Mutating a minibinder against a Campylobacterales peptidase

The target is a peptidase from Campylobacterales, possibly a single domain of it.

Target sequence: MKNLSLEYIDIFDDNKTKNLTFSKHLINQKFNENSLFVTIVNGKSMQAVINHKALIVSDLSNKTLEDNGIYLLYYENEMWVKQYDLKNKNFISINPDFSHLVYKENDIKLVAKVLITFTNL

Starting binder: MIKFGPDSKEFWIMVEEGFDDIDIFIENGFPAEASNILRALIRMVEANKVDDEELKKRLEYYKKKLAELIEEAKKNQ

Folding the sequences together gives this model.
């Protein structure tokens, strides 16, 4: 089985172009391999599930909201990674220090579903 | 199921949403993230062998614009 190889801009290393290579088998949900992109997380709102400076791989073709799904989204001039709460139809932070930052699904611009994260230890 | 390719409405909706995301990210100071989305759009166009001159011109426009914005961001570090 072939690996995926995705270029991205490393905002924490002088905006250099980097490459993330990993096995497709690590993603355990359906995805379109041609619409994947990498983002570096700048923030702590999803710690300790997704850490500051972690890489996330998102599927641009997947804008379907599922309970407990994790999404890249845009709200009031900021980009966020949040978890969807289907019961309340809002986006929440996993980190309790950010639990006050709750956004209604109709107030955000949904970008993509997050599929997998990579954290350098 | 998402139909995938230049003969489907879903493909073109995704392309337009991708450009919209890129525009929003550029406008609000996220050129690195916009560039990463553009890479996905280019890959989709190449993988589906899309032969659409206007789309190719749009992709080249964003590629040049984002290269300039990324280079400018390096100078401000």
């Amino acid at each position: 089985m072939k690996n995926l190889s995705l270029e991205y801009i490393d905002i924490f290393d002088d905006n250099k172009t980097k490459n993330l290579t990993f096995s497709k088998h690590l993603i355990n949900q359906k995805f379109n391999e041609n619409s994947l992109f990498v983002t570096i997380v700048n923030g702590k709102s999803m710690q300790a599930v997704i850490n500051h400076k972690a890489l996330i791989v998102s599927d641009l073709s997947n804008k379907t909201l599922e309970d407990n799904g994790i999404y890249l989204l845009y709200y009031e001039n900021e980009m966020w990674v949040k978890q969807y709460d289907l019961k309340n139809k809002n986006f929440i932070s996993i980190n309790p220090d950010f639990s006050h930052l709750v956004y209604k699904e109709n107030d955000i611009k949904l970008v993509a579903k997050v599929l997998i994260t990579f954290t350098n230890l | 199921m998402i139909k995938f390719g230049p003969d489907s409405k879903e493909f073109w909706i995704m392309v337009e949403e991708g450009f919209d995301d890129i525009d929003i990210f550029i406008e609000n100071g996220f050129p690195a993230e916009a560039s990463n989305i553009l890479r996905a759009l280019i890959r989709m166009v190449e993988a589906n062998k899309v032969d659409d001159e206007e789309l190719k011109k749009r992709l080249e426009y964003y590629k040049k614009k984002l290269a300039e914005l990324i280079e400018e961001a390096k100078k401000n570090q």

All structures and effects on binding here are computed rather than measured, and reflect how a prediction judges the interface.

The first design, E17D/D21E/A40Y, appears highly detrimental to predicted binding. In the starting binder, our reference, Asp21 on helix 1 forms salt bridges with target Lys63 and Lys109, Glu17 grazes that same Lys63, and Ala40 on helix 2 sits against target Ser35. The mutant cannot be placed reliably. Tyrosine may be too bulky for the alanine's place, but the resized acids could also matter.

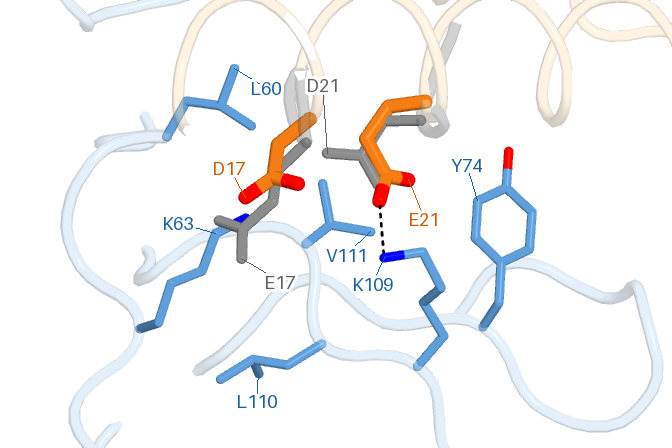
D21E and E17D near target Lys63, Lys109 and Val111, with old side chains gray, new ones orange and target residues blue. The close-ups each come from a single predicted structure, whose polar contacts are dashed; the discussion ignores those that don't recur across predictions.

With D21L/I37L/A40T in place, the binder is predicted to match the reference. Leu21 gives up the salt bridges but still meets target Val111, and Leu37, like the isoleucine, lies against target Phe37 and Leu60. Thr40 adds contact with target Leu36 and Leu60 and a hydrogen bond to the Leu36 backbone. Gains and losses may cancel, and the reference stays.

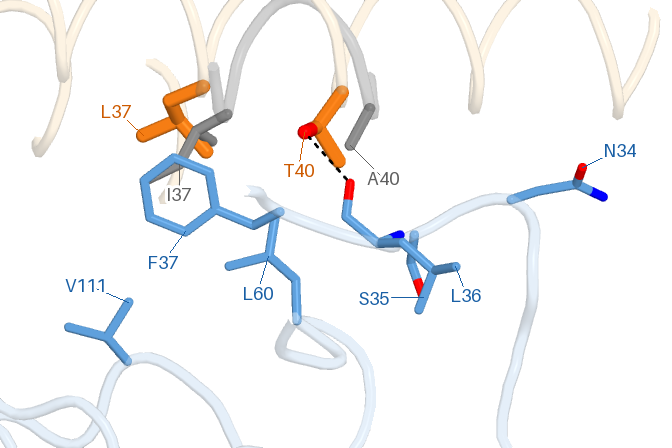
A40T and I37L beside target Ser35, Leu36, Phe37 and Leu60.

Once E17K/F30L/A32L is introduced, the binder is expected to hold the target far more loosely. In the reference, Phe30 covers target Met79 and Ala32 touches target Ile9. No dependable pose emerges, so I can only suggest causes: Lys17 brings a positive charge near target Lys63, Leu30 removes an aromatic face, and Leu32 may crowd the target's strand.

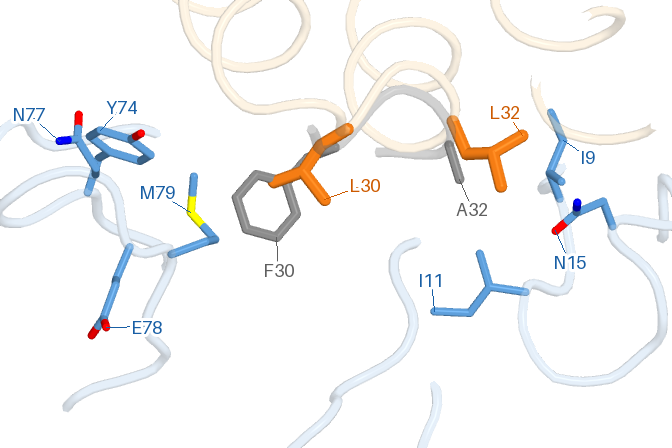
A32L and F30L with target Ile9, Ile11, Tyr74 and Met79.

In the modelled complex, G18Y/N36Q/A73T binds far less favorably than the reference. The binder's Gly18 and Ala73 have little or no contact, whereas its Asn36 hydrogen bonds to the backbone of target Ile9 and Val38. Glutamine's extra methylene could spoil that geometry, though without a trustworthy pose I cannot exclude the other mutations.

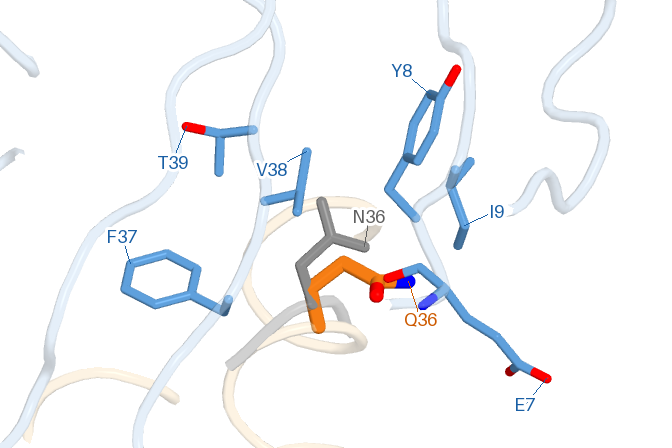
N36Q among target Tyr8, Ile9, Phe37 and Val38.

Predicted binding by M14H/I37F/I70T trails that of the reference. His14 trades methionine's nonpolar contact with target Leu60 for hydrogen bonds to the backbone of Leu60 and Ser61. Phe37 reaches further, to target Val111, and Thr70 meets target Ile9. Meanwhile the binder's Asn28 loses its hydrogen bond to target Tyr74, so the new contacts may come at the cost of the wider fit.

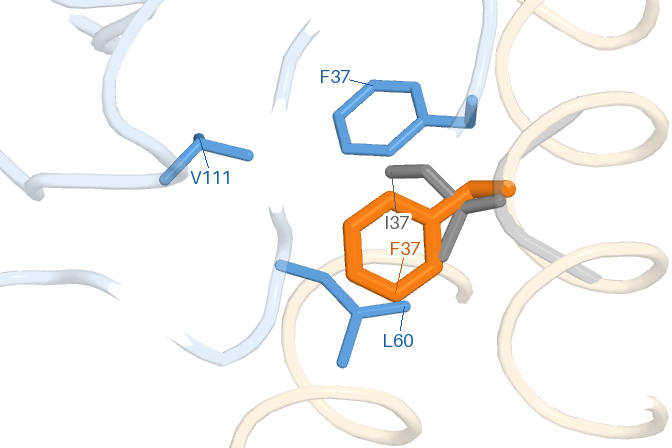
I37F against target Phe37, Leu60 and Val111.

D20S/R43E appears detrimental to modelled binding. Position 20 only skims target Lys109 either way. Glu43 stays against target Asn34 but loses the hydrogen bond arginine made to the target's Leu36 backbone. A carboxylate cannot donate to a carbonyl, which makes this the likelier cause.

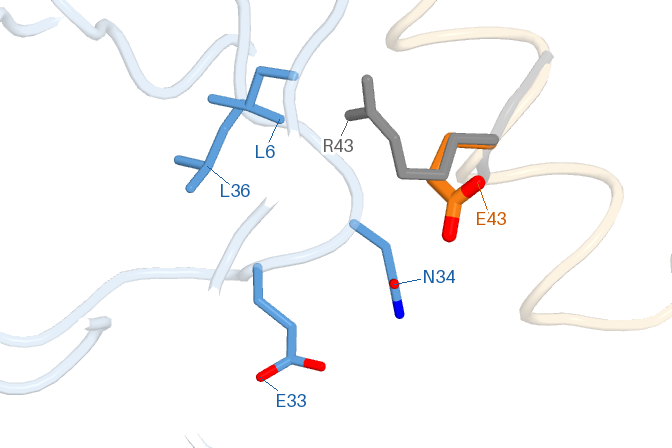
R43E near target Glu33, Asn34 and Leu36.

With P6L/D21S in place, the binder's predicted performance equals that of the reference, which is kept. Neither residue at position 6 engages the target, and Ser21 abandons the salt bridges to target Lys63 and Lys109. Since leucine at 21 was also tolerated, those exposed charge pairs probably contribute little.

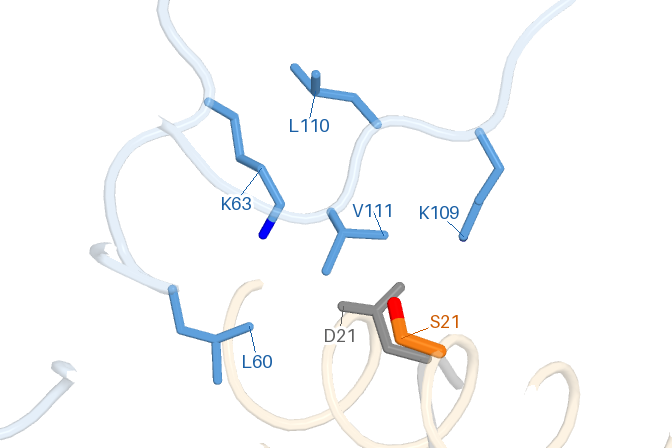
D21S with target Lys63, Lys109 and Val111.

Given I2F/F4W, the binder is expected to bind much as before. Position 2, in the N-terminal loop, stays clear of the target. Phe4 only brushed target Asn32, and the larger Trp4 reaches target Ser61, but this brings no evident benefit and is not retained.

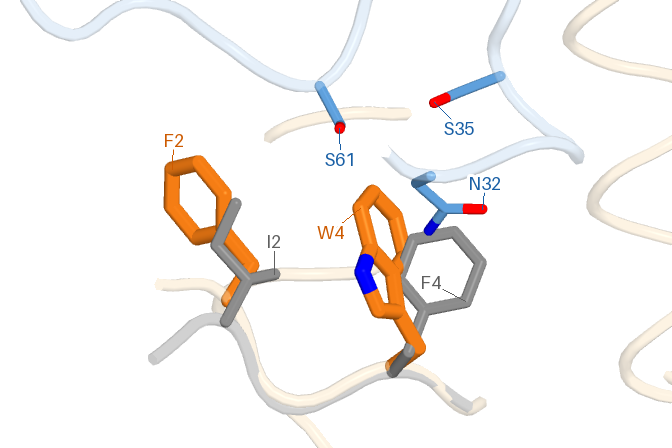
F4W and I2F near target Asn32 and Ser61.

In the computed complex, E17I/E33K binds much less favorably than the reference. Glu17 lay at the edge of target Lys63 and Glu33 against target Met79. The mutant has no credible pose, and those modest contacts do not explain so large a loss, although removing acids and adding a base could matter near the target's lysines.

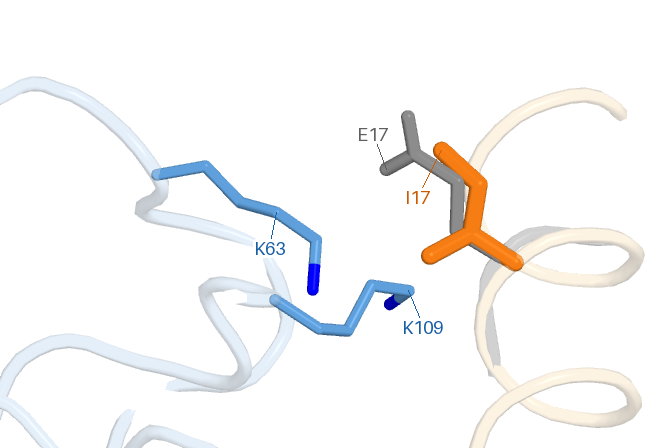
E17I near target Lys63 and Lys109, with the variant laid onto the earlier design's pose.

Predicted binding by A32F/A40N falls far short of the reference. Both helix 2 alanines face the target, at Ile9 and Ser35 respectively, and enlarging them leaves no reliable complex. I suspect the helix needs to lie close here, though threonine was accommodated at 40.

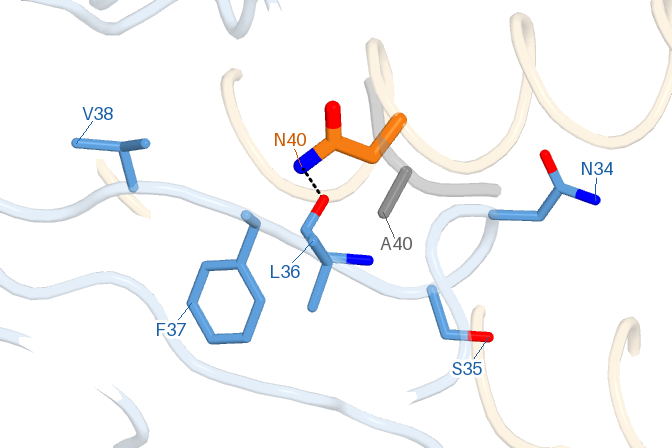
A40N beside target Asn34, Ser35, Leu36 and Phe37.

I2N/F4Y appears beneficial to predicted binding and becomes the reference. Asn2 makes no lasting contact, while Tyr4 now rests against target Ser61. Tryptophan reached that serine without a gain, so contact alone is not the explanation. The tyrosine hydroxyl may suit this polar patch, or a polar residue may suit the exposed position 2.

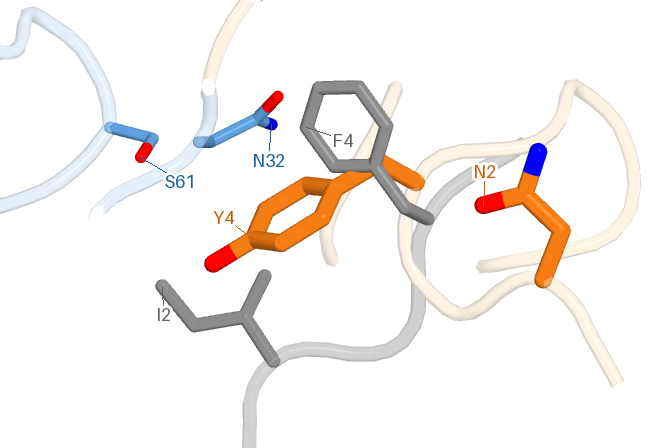
F4Y and I2N near target Asn32 and Ser61.

With A40S/I70F/A73G in place, the binder is predicted to underperform the new reference. Ser40 hydrogen bonds to the backbone of target Asn34, Ser35 and Leu36, and Phe70 extends from target Ile9 to Asn15. However, Gly73 and the binder's Lys74 both lose touch with that asparagine. Glycine may loosen helix 3, and the serine's bonds may merely replace bonds to water.

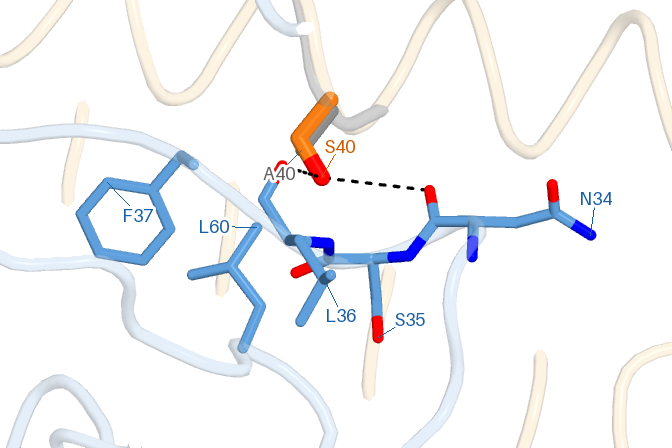
A40S with target Asn34, Ser35 and Leu36.

Once K3Y/M14V is introduced, the binder is expected to grip the target more tightly, and this design takes over as the reference. Tyr3 meets target Asn32, where lysine had no stable contact. Val14 touches both target Leu60 and Ser61, whereas methionine in the preceding reference reached only the serine. The binder's Glu17 also gains a salt bridge to target Lys63. The compact valine may let helix 1 settle better.

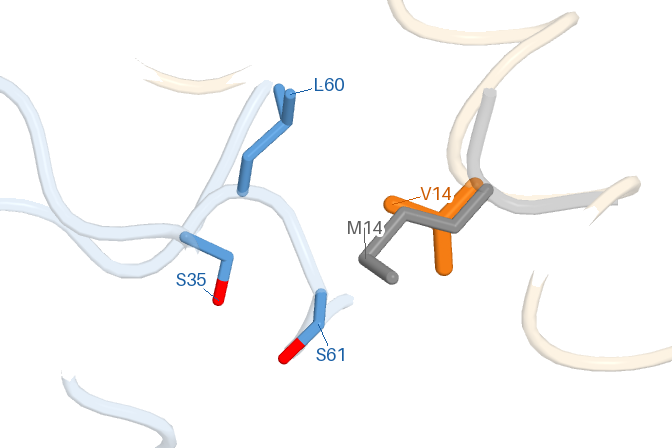
M14V against target Leu60 and Ser61.

In the modelled complex, V14M/R39K binds less favorably than the reference. Restoring methionine loses the contact with target Leu60 and the binder's Glu17 salt bridge, reversing what came with valine. Lys39 preserves arginine's salt bridge to target Glu7 but no longer lies against Ile9. Either loss could be responsible.

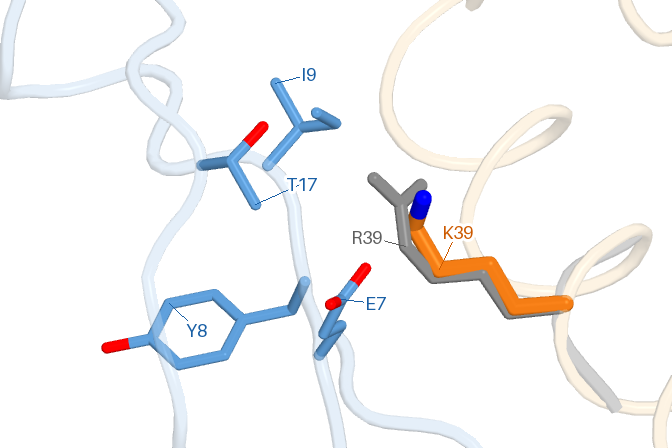
R39K with target Glu7, Tyr8 and Ile9.

Predicted binding by E17N/A73V resembles that of the reference, which stands. Asn17 still touches target Lys63, without a salt bridge, and Val73 is as marginal to target Asn15 as alanine was. The charge at 17 thus seems dispensable, and the earlier losses involving this position may owe much to the accompanying mutations.

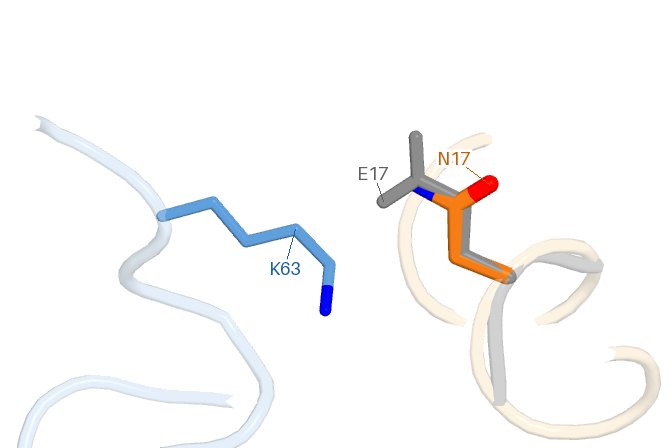
E17N beside target Lys63.

Y3K/Q77W appears harmful to computed binding. Lys3 loses the tyrosine's contact with target Asn32, and Trp77, at the C-terminus, leaves target Asp14, which glutamine touched. This fits a useful role for Tyr3, although both ends of the binder lose a contact together.

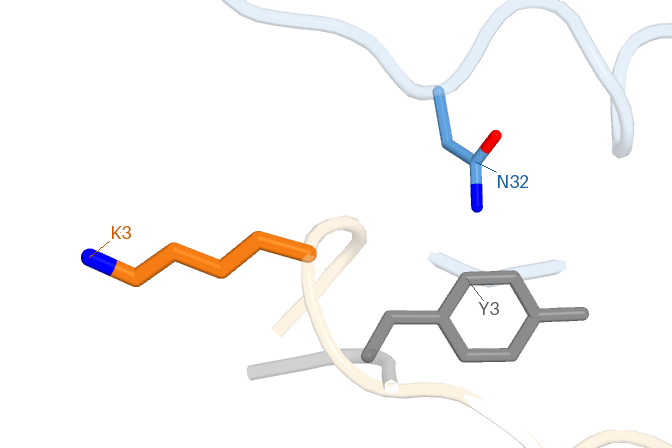
Y3K near target Asn32.

With Y3V/A32I/L41I in place, the binder is predicted to underperform the reference badly. Val3 scarcely reaches target Asn32, while Ile41 maintains leucine's contact with target Leu60. Ile32 adds target Ile11 to Ile9, but the binder's Arg39 loses Ile9 and its Lys74 loses target Asp14. Bulk at 32 may be displacing the neighboring side chains.

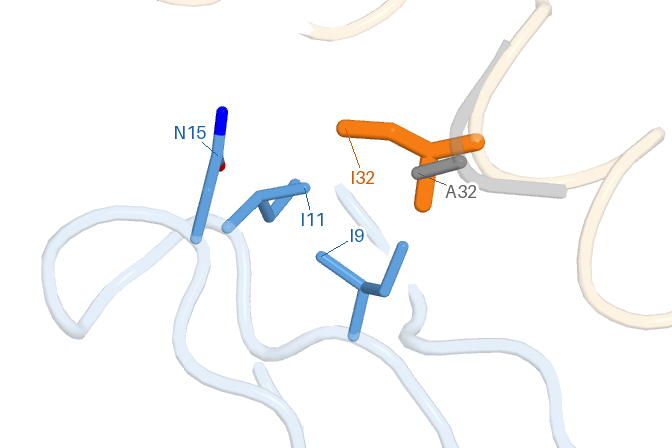
A32I with target Ile9, Ile11 and Asn15.

Given N28L/A32E/A40M, the binder is expected to bind far more loosely. Leu28 touches target Tyr74 and Asn77 but cannot make asparagine's hydrogen bond to the tyrosine. Glu32 puts a charge against target Ile9 and Ile11, and Met40 spreads from target Ser35 across Leu36, Phe37 and Leu60. On helix 1, Val14 loses target Leu60 and Asp21 its bridge to target Lys63, suggesting that the larger side chains shift the binder.

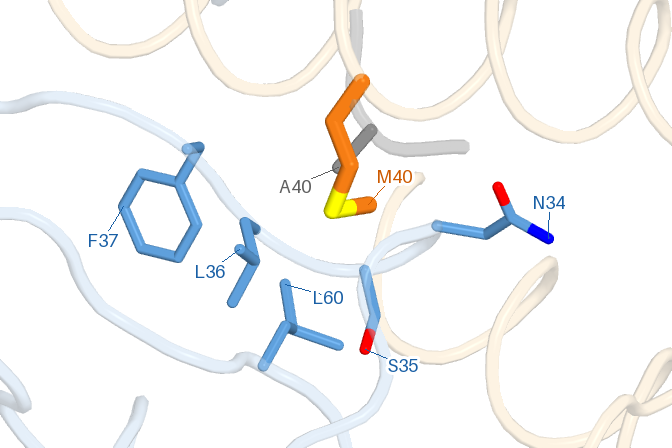
A40M among target Ser35, Leu36, Phe37 and Leu60.

In the computed complex, M1N/P6L/N76Q binds more favorably than the reference and replaces it. Positions 1 and 76 stay off the target, but Leu6 now meets target Ser61. The binder's Asn2 also engages, touching target Gln29 and hydrogen bonding to the Ile27 backbone, while its own backbone pairs with that of target Phe31. The Glu17 salt bridge to target Lys63 is lost. Removing proline may free the loop to lie along the target, but P6L brought no gain alongside D21S, so any benefit probably depends on the other changes in the loop.

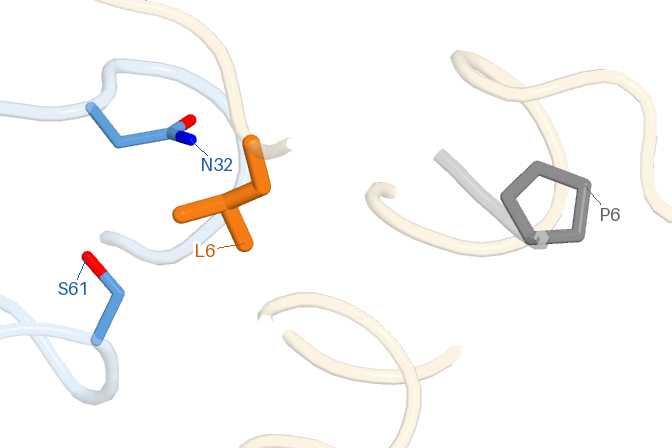
P6L near target Asn32 and Ser61, with the old binder laid onto the new pose.

This last design is the best overall, with a confidently modelled interface and far better predicted binding than the start. It carries M1N/I2N/K3Y/F4Y/P6L/M14V/N76Q.

Final binder: NNYYGLDSKEFWIVVEEGFDDIDIFIENGFPAEASNILRALIRMVEANKVDDEELKKRLEYYKKKLAELIEEAKKQQ

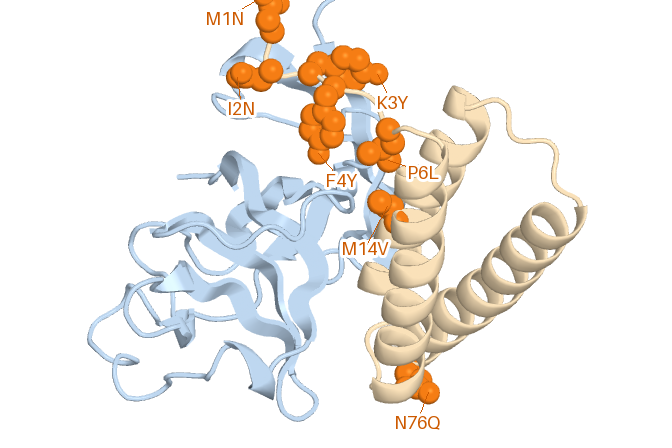
The whole final complex, with the target pale blue, the binder pale orange and side chains that differ from the start as orange spheres.

The predictions favor an N-terminal loop that follows the target's loop from Ile27 to Asn32. In the final model, binder Asn2 and Tyr4 both pair through their backbones with target Phe31, Tyr3 lies against that phenylalanine, and Tyr4 hydrogen bonds to target Asp59 and Ser61, with Leu6 alongside. Polar and aromatic residues able to form such bonds seem to suit this patch.

The helices are favored largely as they began. Target Leu60 takes aliphatic side chains from binder Val14, Ile37 and Leu41, and target Tyr74 and Met79 take the rings of binder Phe25 and Phe30. The predictions also favor keeping the binder's polar anchors: Asn28 to target Tyr74, Asn36 to the backbone of target Ile9 and Val38, and Arg39 to target Glu7. Arginine is preferred over an acid at binder position 43, while the salt bridges from 17 and 21 look optional.

Above all, they favor alanine at binder position 32, where every larger residue came with a large predicted loss, and alanine or perhaps threonine at 40. These readings rest on mutations made together, but they argue against adding bulk under helix 2 simply to gain contacts.